The target was a DUF1801 domain-containing protein from Micrococcales, and the binder was a nanobody of 123 residues.

Target sequence: MTAADTPAAATPGTVDEYVAGFPDDVRPVLEQVRDALRRALPGAEEKIRYGMPALMFADRYGIHFAGWKKHVGLYPVGELEPDLEVEVAPHRAKKDTLQFFYRDDVPYELIERVARSLAQRHTG

Starting nanobody sequence: QVQLQESGGGLVQAGGSLRLTCALSERDSDNLITGWFRQPPGKEREFVASLFGIIDYTHYTDSVKGRFTISRDNAENTLYLQMNSLKTEDTAVYYCAASDGLELDKAEDADYWGQGTQVTVSS

Co-folded model of the target and the binder:
């Protein structure tokens, strides 16, 4: 069972509860993604929105991460500055989504830079 | 800039159905949280339903669960609200709304609004 295939099925109330619901081999990946986002967004409120974790920046803006059977998703990730966009291009799935497959080395430092870039757009 | 235009309102008897349509201009709706609010006579605008298009996640206020269905057609760039088993308390001006943020639970979350369409449910 992975919570990612049925996001509404056991809606957790906290990010800790969400992550705890994943298999032992996925849980560390989710925690490292979470840590990368925390580094980018020091002091950000963490909460569950739309059945998945969110780290909030600038009032109602933020970024979700979610575990799925084969990948971690990151959204919304709109258009980034050109050099960073080149780096994320292999991870684009839909226009505003990034996917990072567990079978690959998940690039936590890239995720951190993406989150920092998104936060800077909304801290004006 | 997102522009929203509602249609499909009207007069309907209790127990009946209506389908509201919201045309979204030029902006890819996948990256927006879109939804419907309503303003009953003499009341504040209240949340009805929202859809986070990136993952097709829907959320409904309790009073409409099981009766209303939010959906969208990305090819037509159109948001829908299917309203079944209508009750007189569903009478309101219905507004299409969208948010660039991660929330669309309250009217203050909305960054974009339509002009509204009247739904009147007679007993």
């Amino acid at each position: 069972m992975t919570a990612a295939d049925t996001p509404a099925a056991a809606t957790p109330g906290t990010v800790d509860e969400y992550v705890a619901g994943f298999p032992d081999d996925v849980r560390p990946v989710l925690e490292q993604v979470r840590d990368a986002l925390r580094r980018a967004l020091p002091g950000a409120e963490e909460k569950i929105r739309y059945g998945m974790p969110a780290l909030m920046f600038a009032d109602r803006y933020g970024i979700h991460f979610a575990g799925w059977k084969k990948h971690v998703g990151l959204y919304p990730v709109g258009e980034l500055e050109p050099d960073l966009e080149v780096e994320v291009a292999p991870h684009r799935a839909k226009k505003d989504t990034l996917q990072f497959f567990y079978r690959d080395d998940v690039p936590y430092e890239l995720i951190e830079r993406v989150a920092r870039s998104l936060a800077q757009r909304h801290t004006g | 800039q997102v522009q929203l235009q509602e249609s499909g309102g009207g007069l309907v008897q209790a127990g009946g159905s209506l389908r509201l349509t919201c045309a979204l201009s030029e902006r890819d709706s996948d990256n927006l949280i879109t939804g419907w609010f309503r303003q009953p006579p003499g009341k504040e605008r209240e949340f009805v339903a929202s859809l986070f298009g990136i993952i097709d996640y829907t959320h409904y206020t309790d009073s409409v669960k099981g009766r209303f269905t939010i959906s969208r057609d990305n090819a037509e760039n159109t948001l829908y609200l299917q309203m079944n088993s209508l009750k007189t308390e569903d009478t309101a001006v219905y507004y299409c709304a969208a948010s660039d943020g991660l929330e669309l639970d309250k009217a203050e979350d909305a960054d974009y609004w339509g002009q509204g369409t009247q739904v009147t449910v007679s007993s």

The site comprised the target's strand residues Arg49, Met52, Tyr61, His64 and Tyr75, together with its loop residues Tyr50, Gly51, Arg60, Trp68, Pro76, Gly78, Glu79 and Lys94 to Thr97. It thus offered a mixture of aromatic, basic and acidic side chains. Residues were numbered sequentially along each chain, without an antibody numbering scheme. All structures and binding outcomes described here were computed predictions, and none was measured. The starting nanobody could not be placed on the target with confidence, and each design was made from, and compared with, the best design so far.

The first design carried Glu108Gly in CDR3 and was predicted to bind the target about as well as the starting nanobody. The substitution removed a negative charge and allowed the backbone more freedom, but the placement stayed uncertain and the change was not kept.

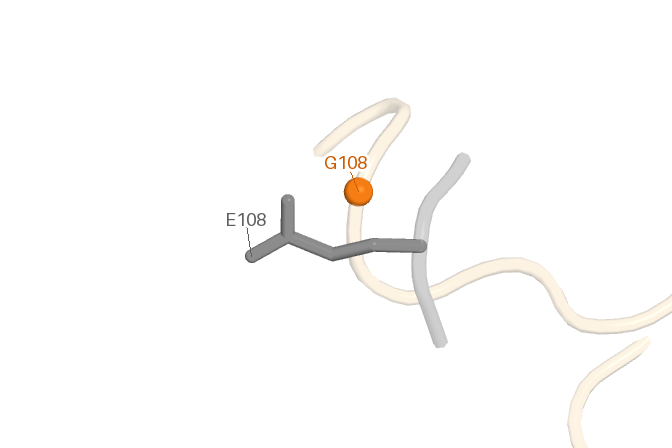
Glu108Gly, with the old side chain in gray and the new residue in orange; target residues, blue in these close-ups, were too distant to be drawn. These views use one predicted model apiece and draw its polar contacts as dashes; a bond that most other predictions lack is treated as absent in the text.

In terms of predicted binding, Glu103Ile was a step backward from the starting nanobody. It exchanged a CDR3 carboxylate for a branched hydrocarbon. Neither version had a reliable pose, so the loss could not be traced to a contact.

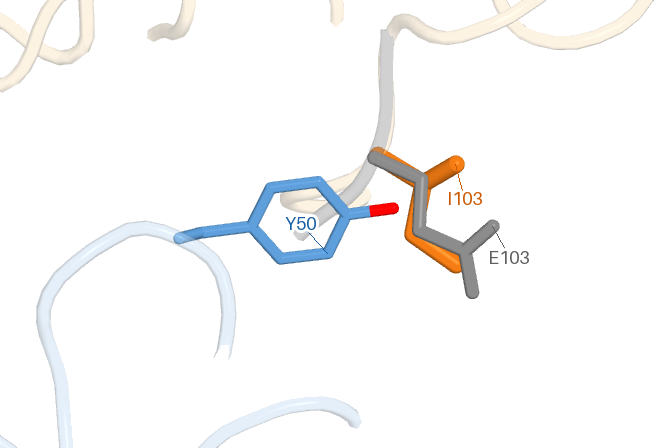
Glu103Ile beside target Tyr50, with the old binder laid onto the new pose.

Carrying Asp100Tyr, the binder was impaired in modelled binding. An aromatic ring in place of this small CDR3 acid left the binding mode unresolved, and the substitution was discarded.

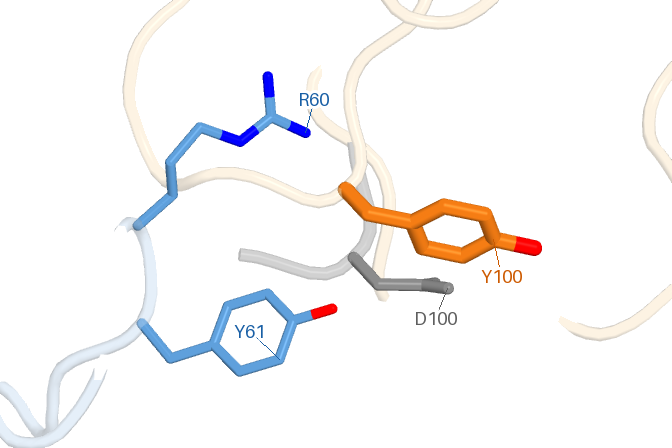
Asp100Tyr with target Arg60 and Tyr61.

The Asp28Ala variant was expected to bind about as strongly as the starting nanobody. Trimming this CDR1 side chain to a methyl group removed its charge without establishing a dependable interface.

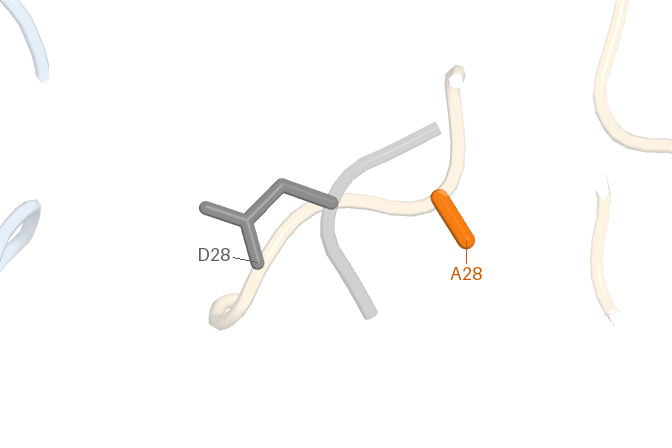
Asp28Ala, with the old binder laid onto the new pose and no target residue near enough to be drawn.

With Asp28Thr at the same position, predicted binding was again about the same. Threonine retained some capacity for hydrogen bonding, but the pose was still undefined. Neither neutral replacement for Asp28 was retained.

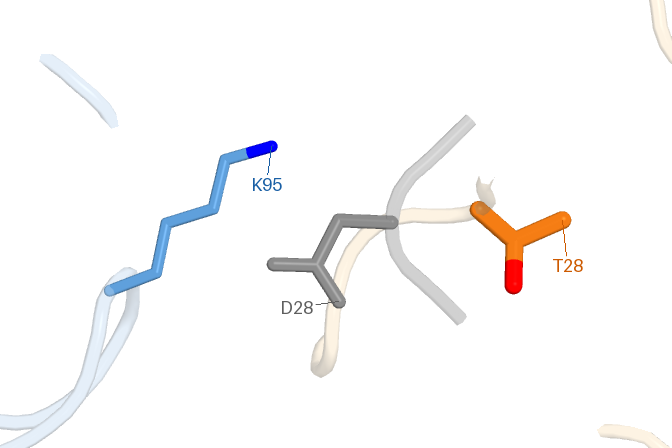
Asp28Thr with target Lys95.

For computed binding, Ile55Phe in CDR2 was a setback. Phenylalanine kept the position hydrophobic while making it larger and flatter. Without a trustworthy pose, it could not be said whether the added bulk was responsible.

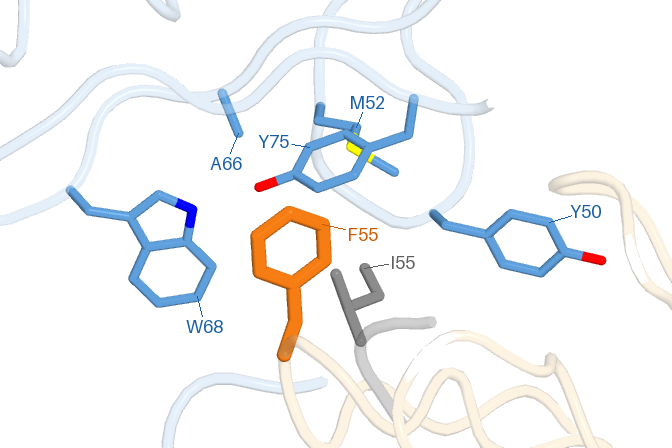
Ile55Phe among target Tyr50, Met52, Ala66, Trp68 and Tyr75.

With the neighbouring substitution Asp56Gly, the binder was also impaired in predicted binding. Glycine removed the charge and may have loosened CDR2, although no reliable contacts were available to explain the result. The starting nanobody remained the best design so far.

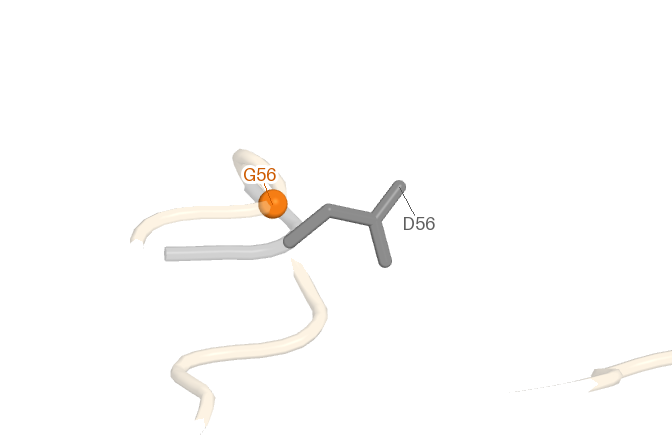
Asp56Gly, with no target residue close enough to be drawn.

The Asn31Asp/Ile55Thr/Gly101Ile variant was predicted to bind far more strongly than the starting nanobody. A defined interface appeared, with one substitution contributing contacts from each CDR. In CDR1, Asp31 lay against the target's Lys94 and Asp96 and formed hydrogen bonds to the backbone of Asp96 and Thr97 and to the Thr97 side chain. A carboxylate is well suited to accepting such bonds from a loop, which may have offset its proximity to the like charge of Asp96.

In CDR2, Thr55 made a hydrogen bond to the backbone of target Tyr50 while resting against Trp68, a pairing that suited a small side chain with both a hydroxyl and a methyl group. In CDR3, Ile101 met the ring of target Tyr61 with a hydrophobic side chain that glycine had lacked. The gain could not be assigned to any one substitution, and all three were carried forward.

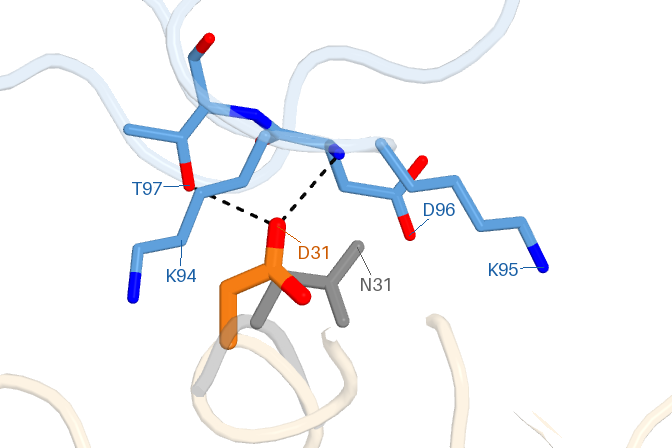
Asn31Asp with target Lys94, Lys95, Asp96 and Thr97, the old binder laid onto the new pose.

In predicted binding, Ile33Leu/Thr55Val/Ser99Ala was neither a clear gain nor a clear loss relative to the best design so far. Leu33 in CDR1 touched target Tyr50 as isoleucine had, and position 99 in CDR3 made no lasting contact as either serine or alanine. Val55 gave up the hydrogen bond to the Tyr50 backbone, but kept Trp68 and reached Met52. Elsewhere, the binder's Phe52 lost contact with Tyr50, and its Asp100 was no longer close to the like charge of target Asp96. These changes may have cancelled one another, and the set was not adopted.

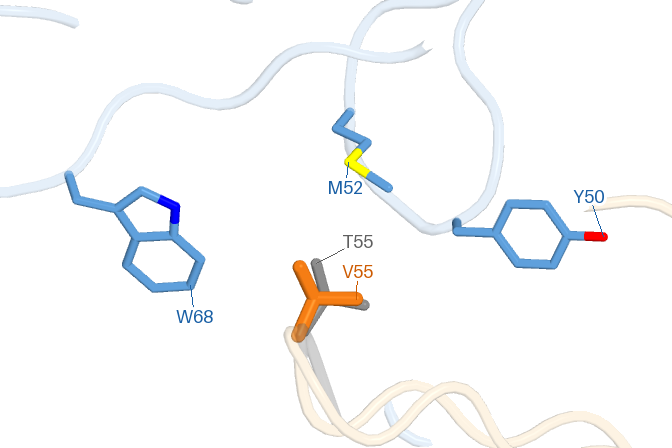
Thr55Val with target Tyr50, Met52 and Trp68.

Carrying Asp100Arg/Lys106Arg in CDR3, the binder was greatly improved in modelled binding. Asp100 had placed a negative charge near target Asp96, whereas Arg100 formed a salt bridge with that residue and lay along Lys95, despite their shared positive charge. Lys106 had no persistent partner, while Arg106 rested against target Arg60. Two arginines can stack through their flat guanidinium groups, which may have made this like-charged pair tolerable.

The binder's Leu102 meanwhile lost its packing against target Tyr50. Turning a repulsion into a salt bridge was a plausible source of the gain, but the two substitutions were not tested separately. Both were retained.

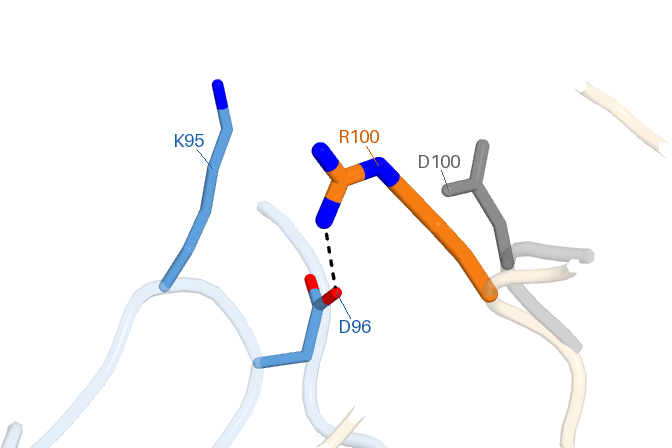
Asp100Arg with target Lys95 and Asp96.

The Ser29Thr variant was expected to bind about as strongly as the best design so far. Neither side chain at this CDR1 position engaged the target consistently. The binder's Arg100 ceased to lie against Lys95, with no evident cost, and Ser29 was kept.

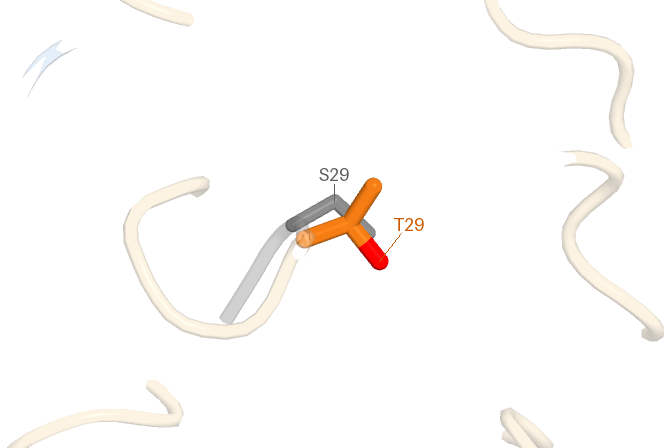
Ser29Thr, with no target residue within drawing distance.

With Leu102Val/Asp105Glu/Arg106Gln, all in CDR3, predicted binding was about the same. Val102 preserved contact with the target's His64, Tyr75 and Pro76 and the backbone hydrogen bond to Arg49, while its relation to Tyr50 changed from a backbone hydrogen bond to packing. Glu105 lost the salt bridge that Asp105 had made with target Arg60 and only grazed Arg60 and Tyr50. Gln106 stayed against Arg60 without bringing a positive charge. Relief of that repulsion may have balanced the lost salt bridge, and the design was not taken further.

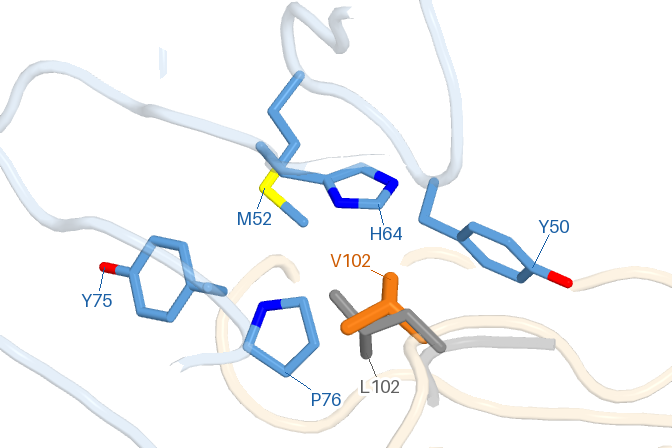
Leu102Val among target Tyr50, Met52, His64, Tyr75 and Pro76.

In terms of predicted binding, Ile33Leu on its own was an improvement over the best design so far. Both isomers contacted target Tyr50, but with leucine present the binder's Leu102 regained its packing against the same residue. Moving the side-chain branch one carbon outward may have let CDR1 and CDR3 fit around the tyrosine more closely. The substitution had earlier appeared in a neutral design, alongside two others and before the arginines were introduced, so its benefit was either masked there or dependent on context. Leu33 was carried forward.

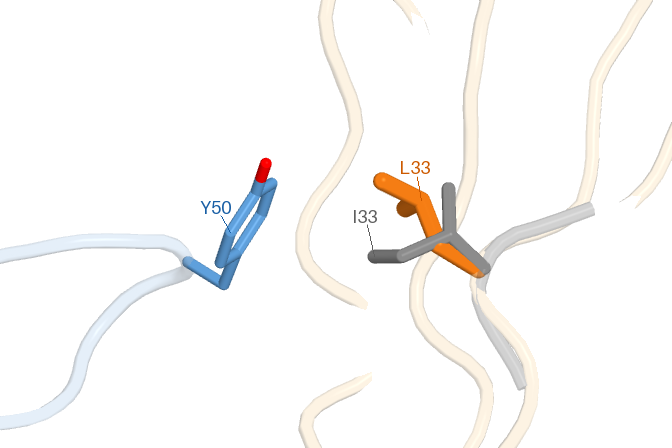
Ile33Leu with target Tyr50.

Carrying Arg100Lys/Asp109Glu, the binder was severely impaired in computed binding, although both substitutions conserved charge. In the best design so far, Arg100 formed salt bridges with the target's Glu79 and Asp96, whereas Lys100 only brushed Pro76 and Asp96. Glu109, also in CDR3, maintained the salt bridge of Asp109 to target Arg60, though the binder's Arg106 lost its packing there. The contacts pointed mainly to position 100, where a broad guanidinium group could probably span two carboxylates more readily than lysine's single amino group. That cause was not isolated, and both substitutions were rejected.

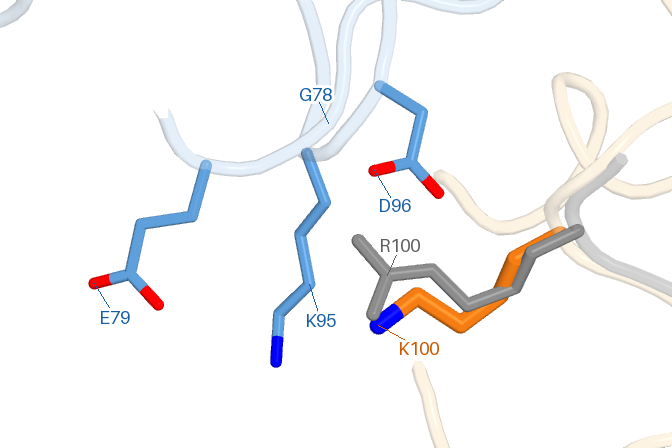
Arg100Lys with target Gly78, Glu79, Lys95 and Asp96.

The Phe52Tyr/Arg100His/Leu102Gln variant was predicted to bind less strongly than the best design so far, and its pose shifted. In CDR2, the binder's Tyr52 kept the target's Tyr50 and Met52 but lost Tyr75. His100 touched and hydrogen-bonded to Asp96, without either of arginine's salt bridges. Gln102 retained the backbone hydrogen bonds to Arg49 and Tyr50, but abandoned leucine's packing against Tyr50, His64, Tyr75 and Pro76 for contact with Tyr61 and a hydrogen bond to the Gly62 backbone.

The binder's Ile101 moved from Tyr61 to Tyr50, His64 and Pro76, and its Tyr57 lost contact with target Gly51. That isoleucine took over much of leucine's place suggested that this patch preferred a hydrophobic occupant. None of the three substitutions was kept.

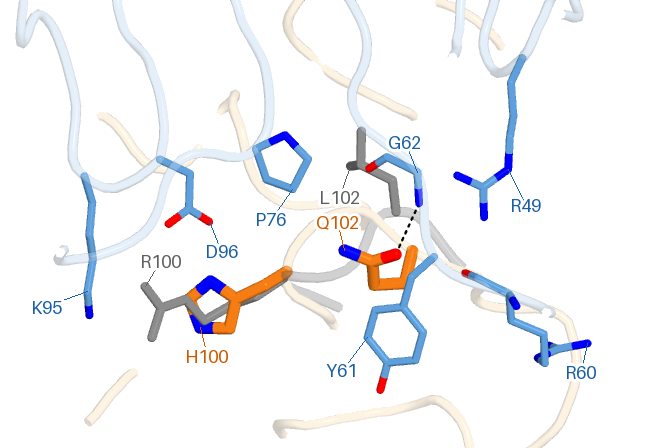
Leu102Gln and Arg100His with target Arg49, Arg60, Tyr61, Gly62, Pro76, Lys95 and Asp96.

With Tyr57Asn/Leu102Thr, predicted binding was far worse. In CDR2, Tyr57 had covered the target's Tyr50 and Gly51, whereas the smaller Asn57 reached only Tyr50. Thr102 kept the backbone hydrogen bonds and added a hydrogen bond to the Arg60 backbone, but it lost the packing against Tyr50 and Tyr75, retaining only His64 and Pro76. Since similarly sized valine had been tolerated in an earlier combination, polarity was a likelier problem than size at position 102. The loss of the Tyr57 ring may have mattered as much or more, and the design was discarded.

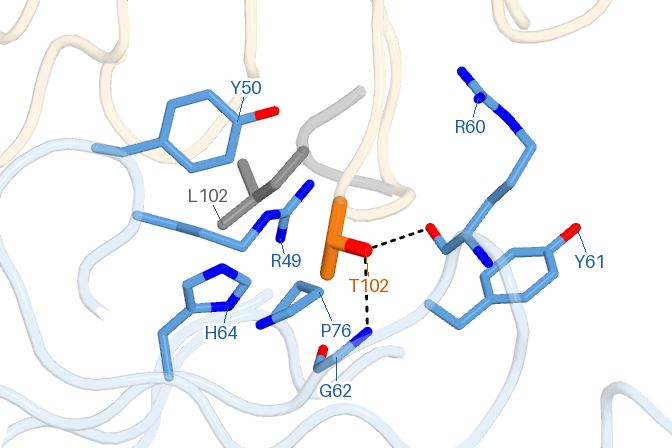
Leu102Thr with target Arg49, Tyr50, Arg60, Tyr61, Gly62, His64 and Pro76.

The best design overall carried Asn31Asp/Ile33Leu/Ile55Thr/Asp100Arg/Gly101Ile/Lys106Arg. It had a confidently modelled interface and was predicted to bind far better than the starting nanobody.

Final nanobody sequence: QVQLQESGGGLVQAGGSLRLTCALSERDSDDLLTGWFRQPPGKEREFVASLFGITDYTHYTDSVKGRFTISRDNAENTLYLQMNSLKTEDTAVYYCAASRILELDRAEDADYWGQGTQVTVSS

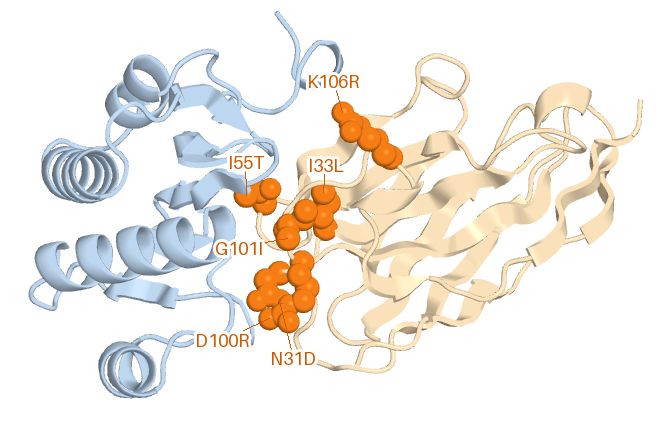
The whole final complex, with the target in pale blue, the binder in pale orange and the side chains that differed from the start as orange spheres.

Taken together, the predictions favored a hydrophobic centre built around target Tyr50, which was contacted by the binder's Leu33, Phe52, Tyr57 and Leu102. Leucine at 33 was the only substitution to improve predicted binding when tested alone. Position 102 appeared to need an aliphatic side chain against His64, Tyr75 and Pro76, with its backbone bonded to Arg49 and Tyr50. Beside this centre, the binder's Ile101 covered Tyr61, Ile54 met Trp68, Tyr75 and Lys94, and a small residue, threonine or valine, fitted against Trp68 at position 55.

Around the edge, the predictions favored mostly complementary polar groups. The binder's Arg100 bridged target Glu79 and Asp96, Asp30 paired with Lys94, and Asp31 hydrogen-bonded to Asp96 and Thr97. The acidic Glu103, Asp105 and Asp109 surrounded target Arg60, with Glu103 also reaching Arg49, and arginine or glutamine was accommodated at 106. The predictions weighed against Glu103Ile, Ile55Phe, Asp56Gly and Asp100Tyr in the starting nanobody. On evidence from combined substitutions only, they also argued against replacing Arg100, even with lysine, and against making positions 52, 57 or 102 more polar.